# A nanobody against an XRE family transcriptional regulator

The target is an XRE family transcriptional regulator from Alphaproteobacteria: MDIPSPEELVFKIEAFIARHEMAETRFGRDAVRDPNLLSDLRAGQRLPGLTKLNRIADFMRQKDAVLDAPVHADSVTTAGVAAS

The starting nanobody, numbered sequentially along its chain: QVQLQESGGGLVEAGGSLRLSCLGSGLTSNIPISGWFRQAPGKEREFVASILRGGGITNYADSVKGRFTISRDNAKNTVYLQMSSLKPEDTAVYYCAGGAPSLTIVWGQGTQVTVSS

Predicted structure:
């Protein structure tokens, strides 16, 4: 769809960081191996390139999906069928 | 899901004040940051202010620093934007925004603020 504005991207990342109780340097390190990502976005007022944008988006989606995933005993049930 | 509804917009003289309200409903615990953006005719939507759910960290666009104050009342699920020393260039549709999961910004419908000289 449309590429977000730099300000909208920062707002999305700040929401993510707050929701996951994550330091912003940890976000940058884990998402794109750049602990200065968020401070540079604020300072530069420019979006990163498309590859980096996709990595940021994928990281946020994956971690948000884990947070929303139901807790289930699938490994226990599967292990019970297979092991017991 | 979260719904946001703005109120408090209107016509005001330059130098005047308005307070905008943004009432949240639904699963608002998933919205750890709320804010305001605005869009003037023919321009891109721009950031105005943001506040964490805990009320600690606030951020402002340079163009509104010292004139606008964002606050929140978590018991009422309401975010406020107190606008003072209003200028004609503050004329815009003001949108409440919430940072939701899955790369989502939840937007309100917008409220018109018009500052006359």
């Amino acid at each position: 769809m449309d590429i977000p504005s730099p300000e909208e991207l920062v707002f999305k990342i700040e929401a993510f960081i707050a929701r996951h109780e994550m330091a912003e340097t940890r976000f940058g390190r884990d998402a794109v191996r750049d602990p200065n990502l968020l401070s540079d976005l604020r300072a530069g007022q420019r979006l990163p390139g498309l590859t980096k944008l996709n990595r940021i988006a994928d990281f946020m989606r994956q971690k948000d999906a884990v947070l929303d995933a139901p807790v289930h005993a699938d490994s226990v049930t599967t292990a019970g069928v297979a092991a017991s | 899901q979260v719904q946001l509804q703005e109120s408090g917009g209107g016509l005001v003289e330059a130098g005047g004040s308005l307070r905008l309200s943004c009432l949240g409903s639904g699963l608002t615990s998933n919205i750890p940051i709320s804010g305001w953006f605005r869009q003037a005719p023919g321009k891109e939507r721009e950031f105005v202010a943001s506040i964490l759910r805990g009320g600690g960290i606030t951020n402002y666009a340079d163009s509104v620093k010292g004139r606008f104050t964002i606050s929140r009342d978590n018991a009422k699920n309401t975010v406020y934007l107190q606008m003072s020393s209003l200028k004609p260039e503050d004329t815009a549709v003001y949108y409440c925004a919430g940072g939701a999961p899955s790369l989502t910004i939840v937007w309100g419908q917008g409220t018109q603020v018009t500052v006359s000289s």

All structures and effects on binding here are computed predictions, plausible but unmeasured.

## CDR3 and the residues around target F11

When S34→D and G99→A are modeled, the complex with the target is destabilized. Binder position 34, in CDR1, only grazes target F11 either way. In CDR3, G99 makes a backbone hydrogen bond to target R19, whereas alanine rests against F11 instead. Binder W107 gains contact with target E8, but binder P101 and S102 lose their hold on target D64, suggesting a costly shift of the loop. The starting design remains the incumbent, the best so far.

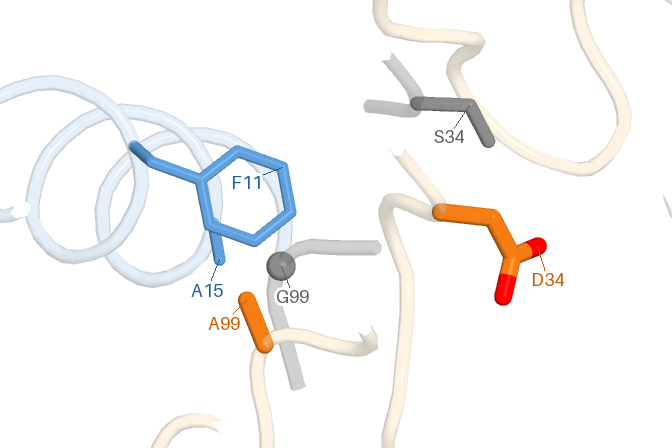
G99→A and S34→D near target F11 and A15, with old side chains gray, new ones orange and target residues blue. These views use one predicted model apiece and draw its polar contacts as dashes; a bond that most other predictions lack is treated as absent in the text.

Carrying G98→N, G99→F and L103→N, the binder forms a predicted interaction far weaker than the incumbent's. The variant cannot be placed reliably, so only the old contacts offer clues. Binder L103 lies against target A57, M60 and R61, a helical patch that a polar asparagine probably suits poorly. Enlarging the two glycines could also distort CDR3.

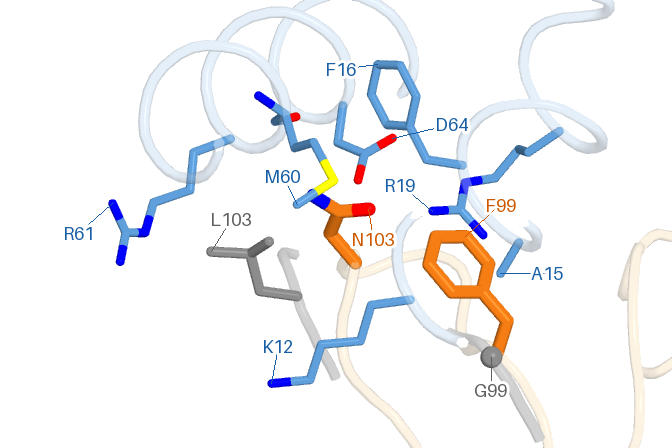
L103→N and G99→F, overlaid on the incumbent's pose, with target K12, R19, M60 and R61.

Introduced into the binder, G35→V and N59→K give a predicted affinity that is severely compromised. In the incumbent, G35 of CDR1 just brushes target F11, and N59 of CDR2 brushes target E14. Such faint contacts do not explain the loss, and the variant has no dependable pose. One possibility is that position 35 lacks room for a side chain.

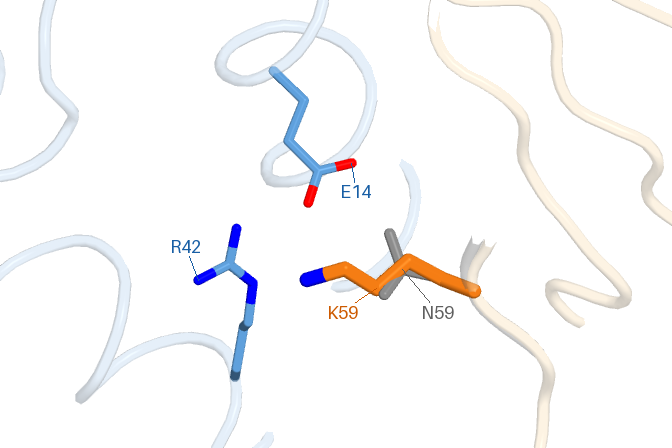
N59→K, overlaid on the incumbent's pose, with target E14 and R42.

With G99→V and L103→G, this binder is predicted to grip the target less well. Like alanine, valine at 99 gives up the backbone bond to target R19, settling against target F11 and A15. Glycine at 103 has no side chain to cover target A57, M60 and R61. Binder P101 and S102 also lose their contacts, so the cost may be spread along CDR3.

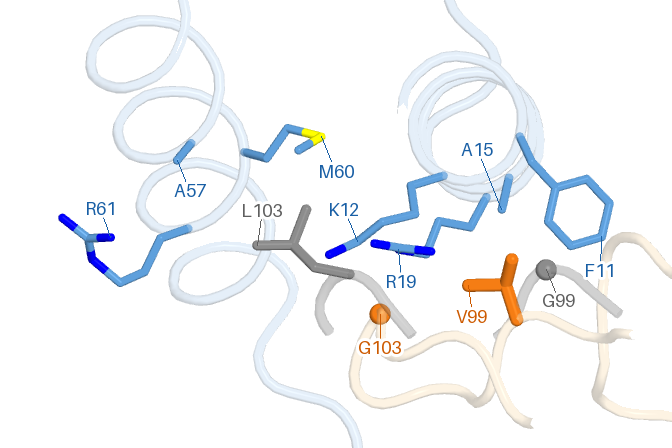
L103→G and G99→V with target F11, A15, R19, A57, M60 and R61.

After G98→V and I105→N, the binder is expected to show a large loss in affinity, and its placement becomes uncertain. The incumbent's G98 hardly reaches target F11, but its I105 nestles against target E8, F11 and K12. Isoleucine suits an aromatic ring flanked by the carbon stems of charged side chains, whereas asparagine may bury polar atoms there without partners.

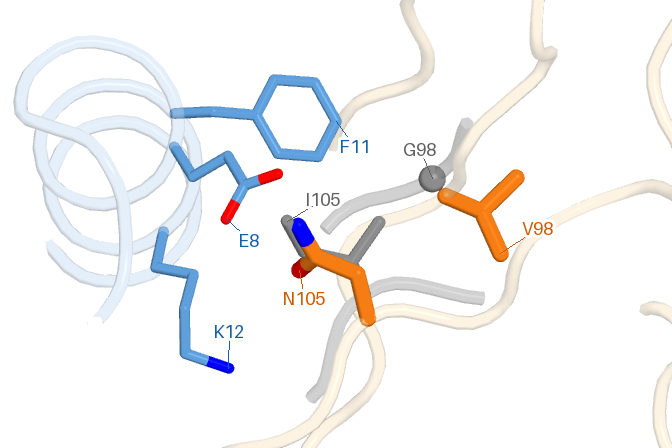
I105→N and G98→V with target E8, F11 and K12.

Swapping in S34→W and G98→V leaves a binder predicted to be about as good as the incumbent, which stays. Both positions still only skim target F11. Binder R53 gains a hydrogen bond to the backbone of target A18 and binder W107 meets target E8, while CDR1 loses some packing on target A15 and E14. Since valine at 98 is tolerated here, I105→N becomes the likelier cause of the previous loss.

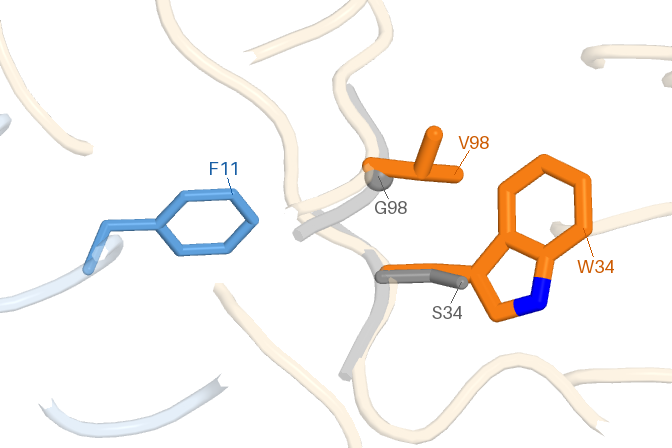
S34→W and G98→V beside target F11.

## The charged edge at target R19, D64 and D68

When N59→G and P101→A are modeled, the stability of the complex is essentially unaffected, and neither is kept. Binder position 59 loses its faint touch on target E14. Alanine at 101 scarcely reaches target R19 and D64, where proline sits snugly, and binder W107 again picks up target E8. The proline's packing therefore seems dispensable.

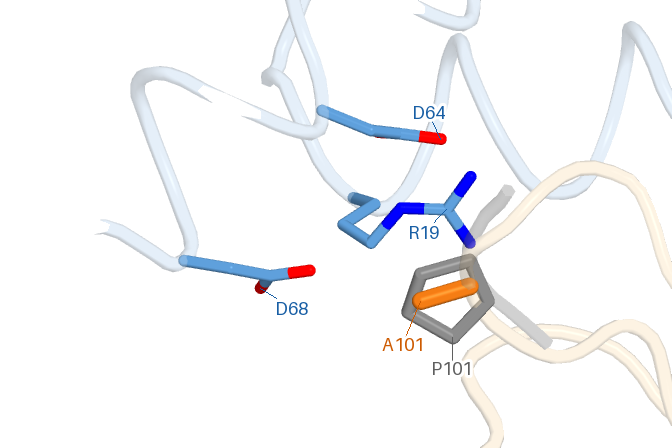
P101→A with target R19, D64 and D68.

Carrying P32→D, G54→N and P101→R, the binder forms a stronger predicted interaction, and this variant becomes the incumbent. In CDR1, D32 gives up proline's contact with target A18 but forms a salt bridge with target R19. In CDR3, R101 reaches target D68 for another, although it also lies close to the like charge of R19. Binder position 54 makes no lasting contact before or after.

The new charge pairs plausibly outweigh that repulsion, along with the loss of binder S102's bond to target D64 and binder L103's contact with target A57. No single substitution can take the credit.

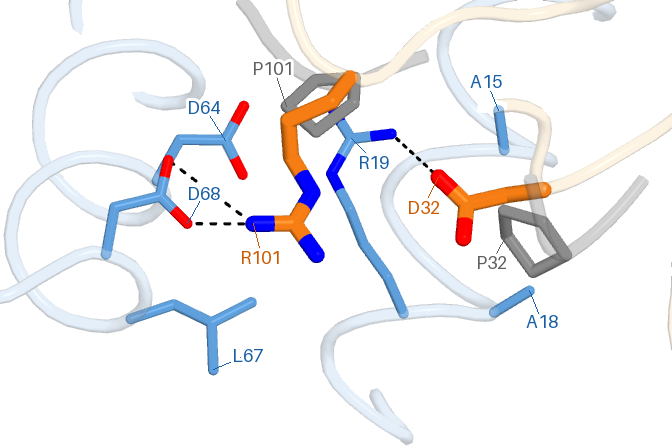
P101→R and P32→D with target A15, A18, R19, D64 and D68.

## CDR3 and the helical patch around target M60

Introduced into the new incumbent, A100→E and L103→G sharply reduce the computed affinity. Alanine at 100 lightly touches target R19, yet glutamate finds no steady partner: a nearby opposite charge does not guarantee a salt bridge. Glycine at 103 retains the backbone hydrogen bond to target K12 but uncovers target M60 and R61, suggesting that this bond cannot stand in for side-chain packing.

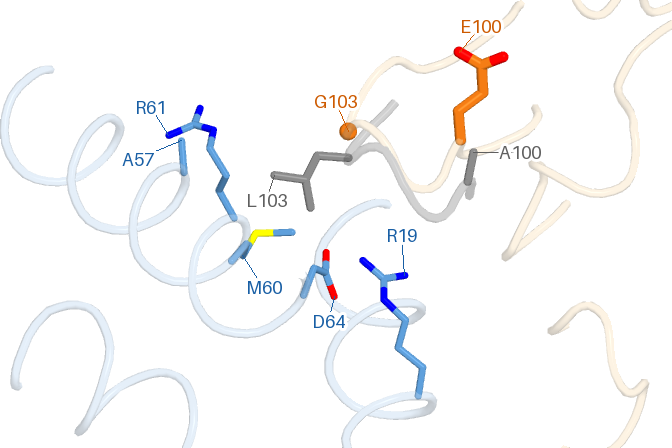
L103→G and A100→E with target R19, M60 and R61.

With S34→M and L103→G, the modeled grip on the target is far worse. Methionine at 34 stays as marginal to target F11 as serine. Glycine again abandons target M60 and R61, and this time the bond to target K12 goes too. L103→G has now lost alongside different companions, which points to the missing leucine as the common cause.

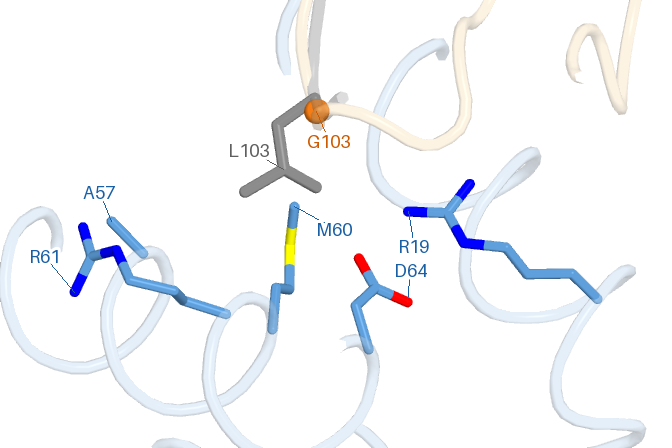
L103→G with target A57, M60 and R61.

After G98→Y and L103→V, the binder shows a steep predicted loss in affinity. Tyrosine at 98 adds no real contact with target F11. Valine at 103 keeps the backbone bond to target K12 and touches target A57, but no longer covers M60 and R61. Hydrophobicity without reach may be insufficient here, although the bulky tyrosine could carry its own penalty.

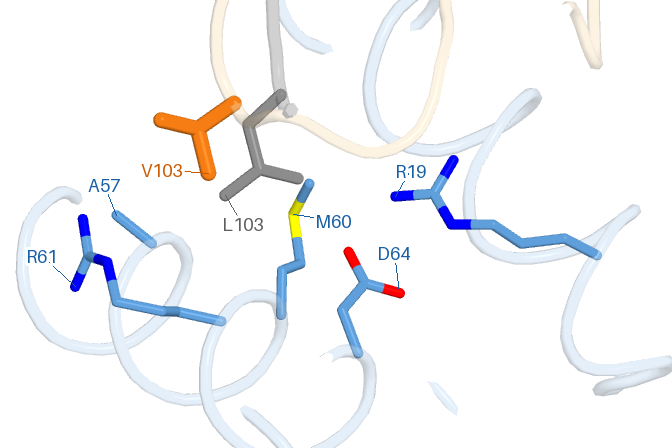
L103→V with target A57, M60 and R61.

Swapping in G35→L, R101→Y and I105→T is predicted to leave a much weaker binder, with no trustworthy pose. Tyrosine cannot reproduce arginine's salt bridge to target D68, threonine offers less nonpolar surface than isoleucine to target F11, and leucine may crowd the space at binder position 35. These possible costs cannot be separated.

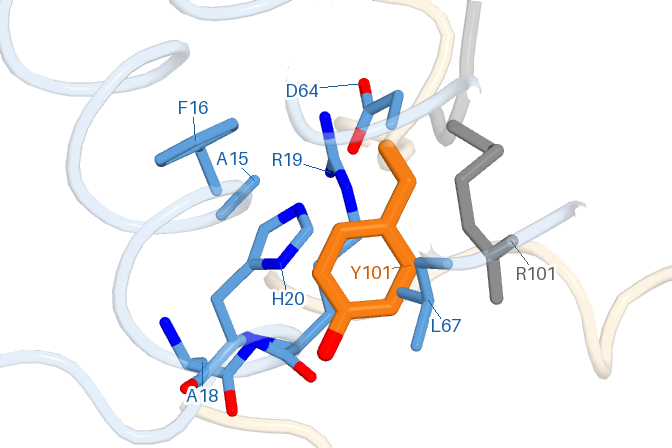
R101→Y, overlaid on the incumbent's pose, with target R19, D64 and L67.

When I33→V and L103→Y are modeled, the complex is stabilized, and both substitutions pass into the incumbent. Valine in CDR1 preserves isoleucine's contacts with target F11, E14 and A15. Tyrosine keeps the backbone bond to target K12 and the packing on M60 and R61, while spreading onto target L9, K12 and A57. Binder S102 also recovers its backbone bond to target D64. The broad ring, spanning two helical stretches, is the likelier source of the gain, though it is not tested alone.

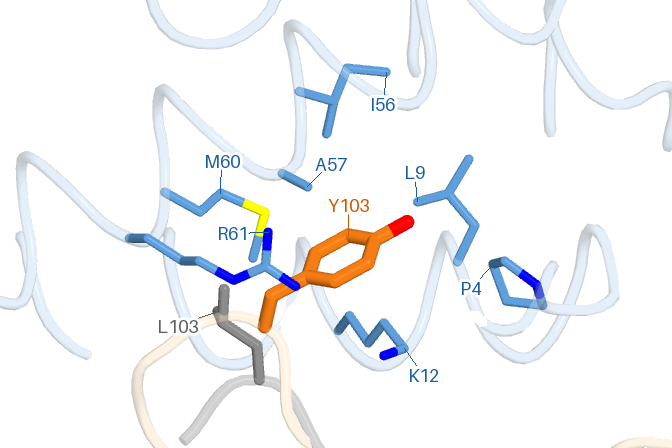
L103→Y with target L9, K12, A57, M60 and R61.

Carrying S102→Q and Y103→E, the binder forms a weaker computed interaction than the incumbent. Position 102 still bonds to target D64 through its backbone. Glutamate at 103 gains a salt bridge with target R61 and still touches M60, but sheds the ring's wider packing, and binder V33 slips off target E14. An added charge pair seems a poor trade for covering this patch.

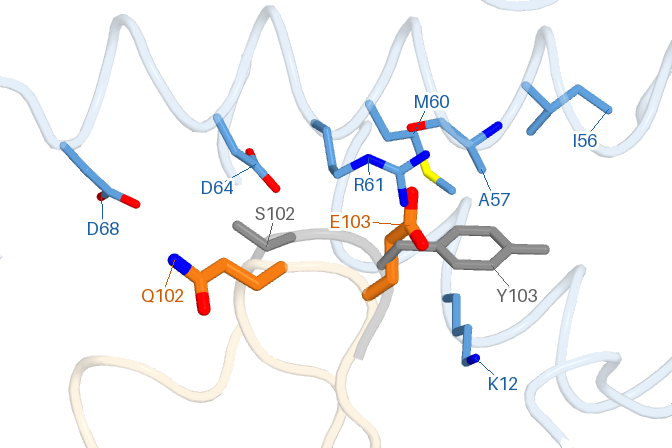
Y103→E and S102→Q with target K12, M60, R61 and D64.

Introduced together, V33→I and Y103→G give a predicted affinity that is badly compromised. Isoleucine restores the starting residue and meets the same target residues as valine. Glycine forfeits all of the tyrosine's packing and its bond to target K12, and binder S102 lets go of target D64. A large side chain at 103 may thus help position the neighboring backbone as well as cover the target.

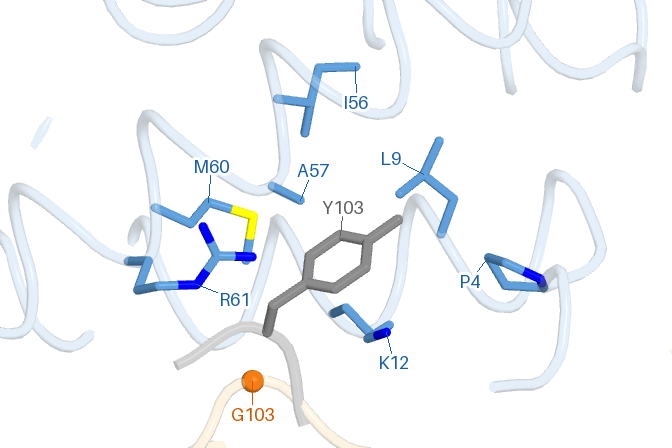
Y103→G with target L9, K12, A57, M60 and R61.

## CDR1 and the helix face at target F11, E14 and A15

With G35→Y and G99→S, the binder is expected to grip far worse, and no reliable arrangement emerges. In the incumbent, both glycines lie at the fringe of target F11, with G99 also near target A15 and R19. Every variant that enlarges either glycine has lost, consistent with tight space or a need for glycine's backbone freedom, although neither is ever changed alone.

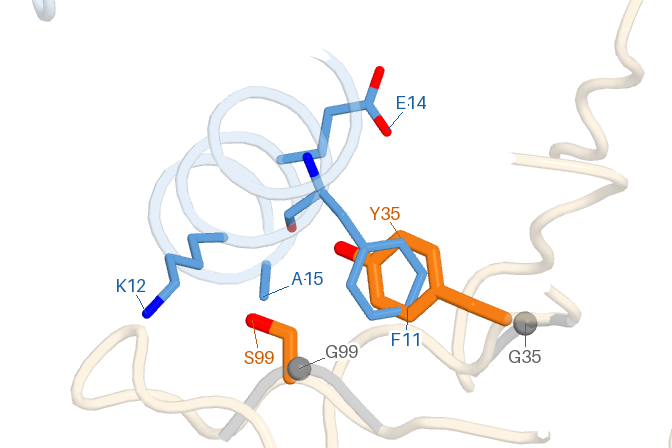
G35→Y and G99→S, overlaid on the incumbent's pose, with target F11, K12, E14 and A15.

After V33→L and I57→S, the binder shows a predicted gain in affinity, and both substitutions are kept. Leucine lies against target F11, E14 and A15, just as valine does, and position 57 in CDR2 has no steady contact in either form. Binder A100 gains a backbone hydrogen bond to target R19. The longer leucine may fit the helix more closely, but the contacts do not establish which substitution helps.

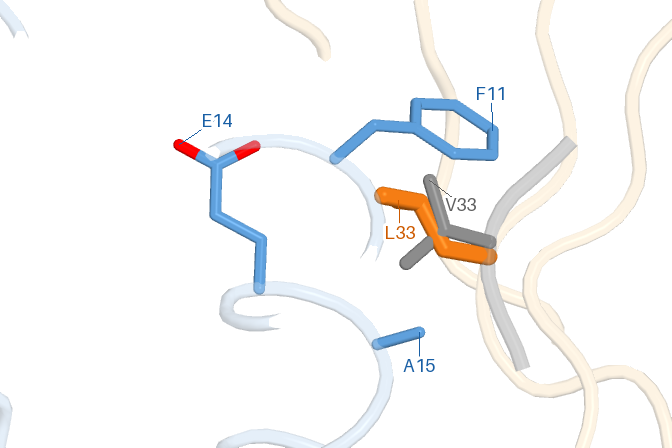
V33→L with target F11, E14 and A15.

## The whole interface

This last variant is the best overall and is predicted to bind far better than the start, with a confidently modeled interface. It carries P32→D, I33→L, G54→N, I57→S, P101→R and L103→Y.

Its sequence: QVQLQESGGGLVEAGGSLRLSCLGSGLTSNIDLSGWFRQAPGKEREFVASILRNGGSTNYADSVKGRFTISRDNAKNTVYLQMSSLKPEDTAVYYCAGGARSYTIVWGQGTQVTVSS

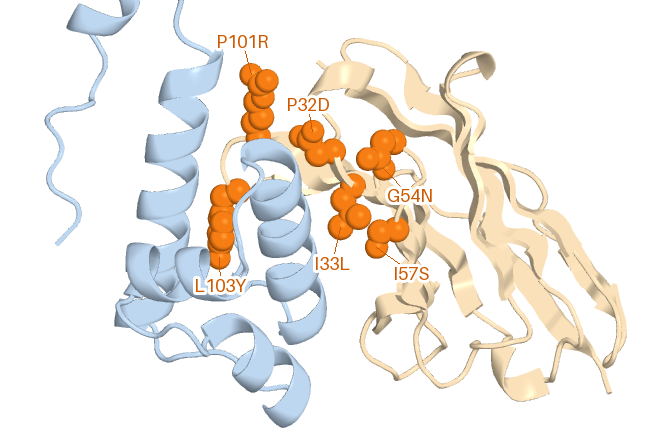
The final complex, with the target pale blue, the binder pale orange and side chains that differ from the start as orange spheres.

The predictions favor a largely nonpolar surface around target F11, supplied by binder L33, F37, A97 and I105 together with S50. At binder position 103 they favor a large side chain that covers the patch around target M60, with tyrosine present in the best designs.

At the edges they favor complementary charges: an acid at binder 32 for target R19, arginine at 101 for target D68, and framework R45 for target E8. Backbone hydrogen bonds from binder F47, A100, S102 and Y103 to target E7, R19, D64 and K12, respectively, complete the interface.

The predictions disfavor glycine, valine, asparagine or glutamate at binder 103, polar replacements for binder I105, and added bulk at binder G35 or G99. Because the substitutions always come in groups, these preferences are inferences, firmest at position 103, where the pattern recurs most often.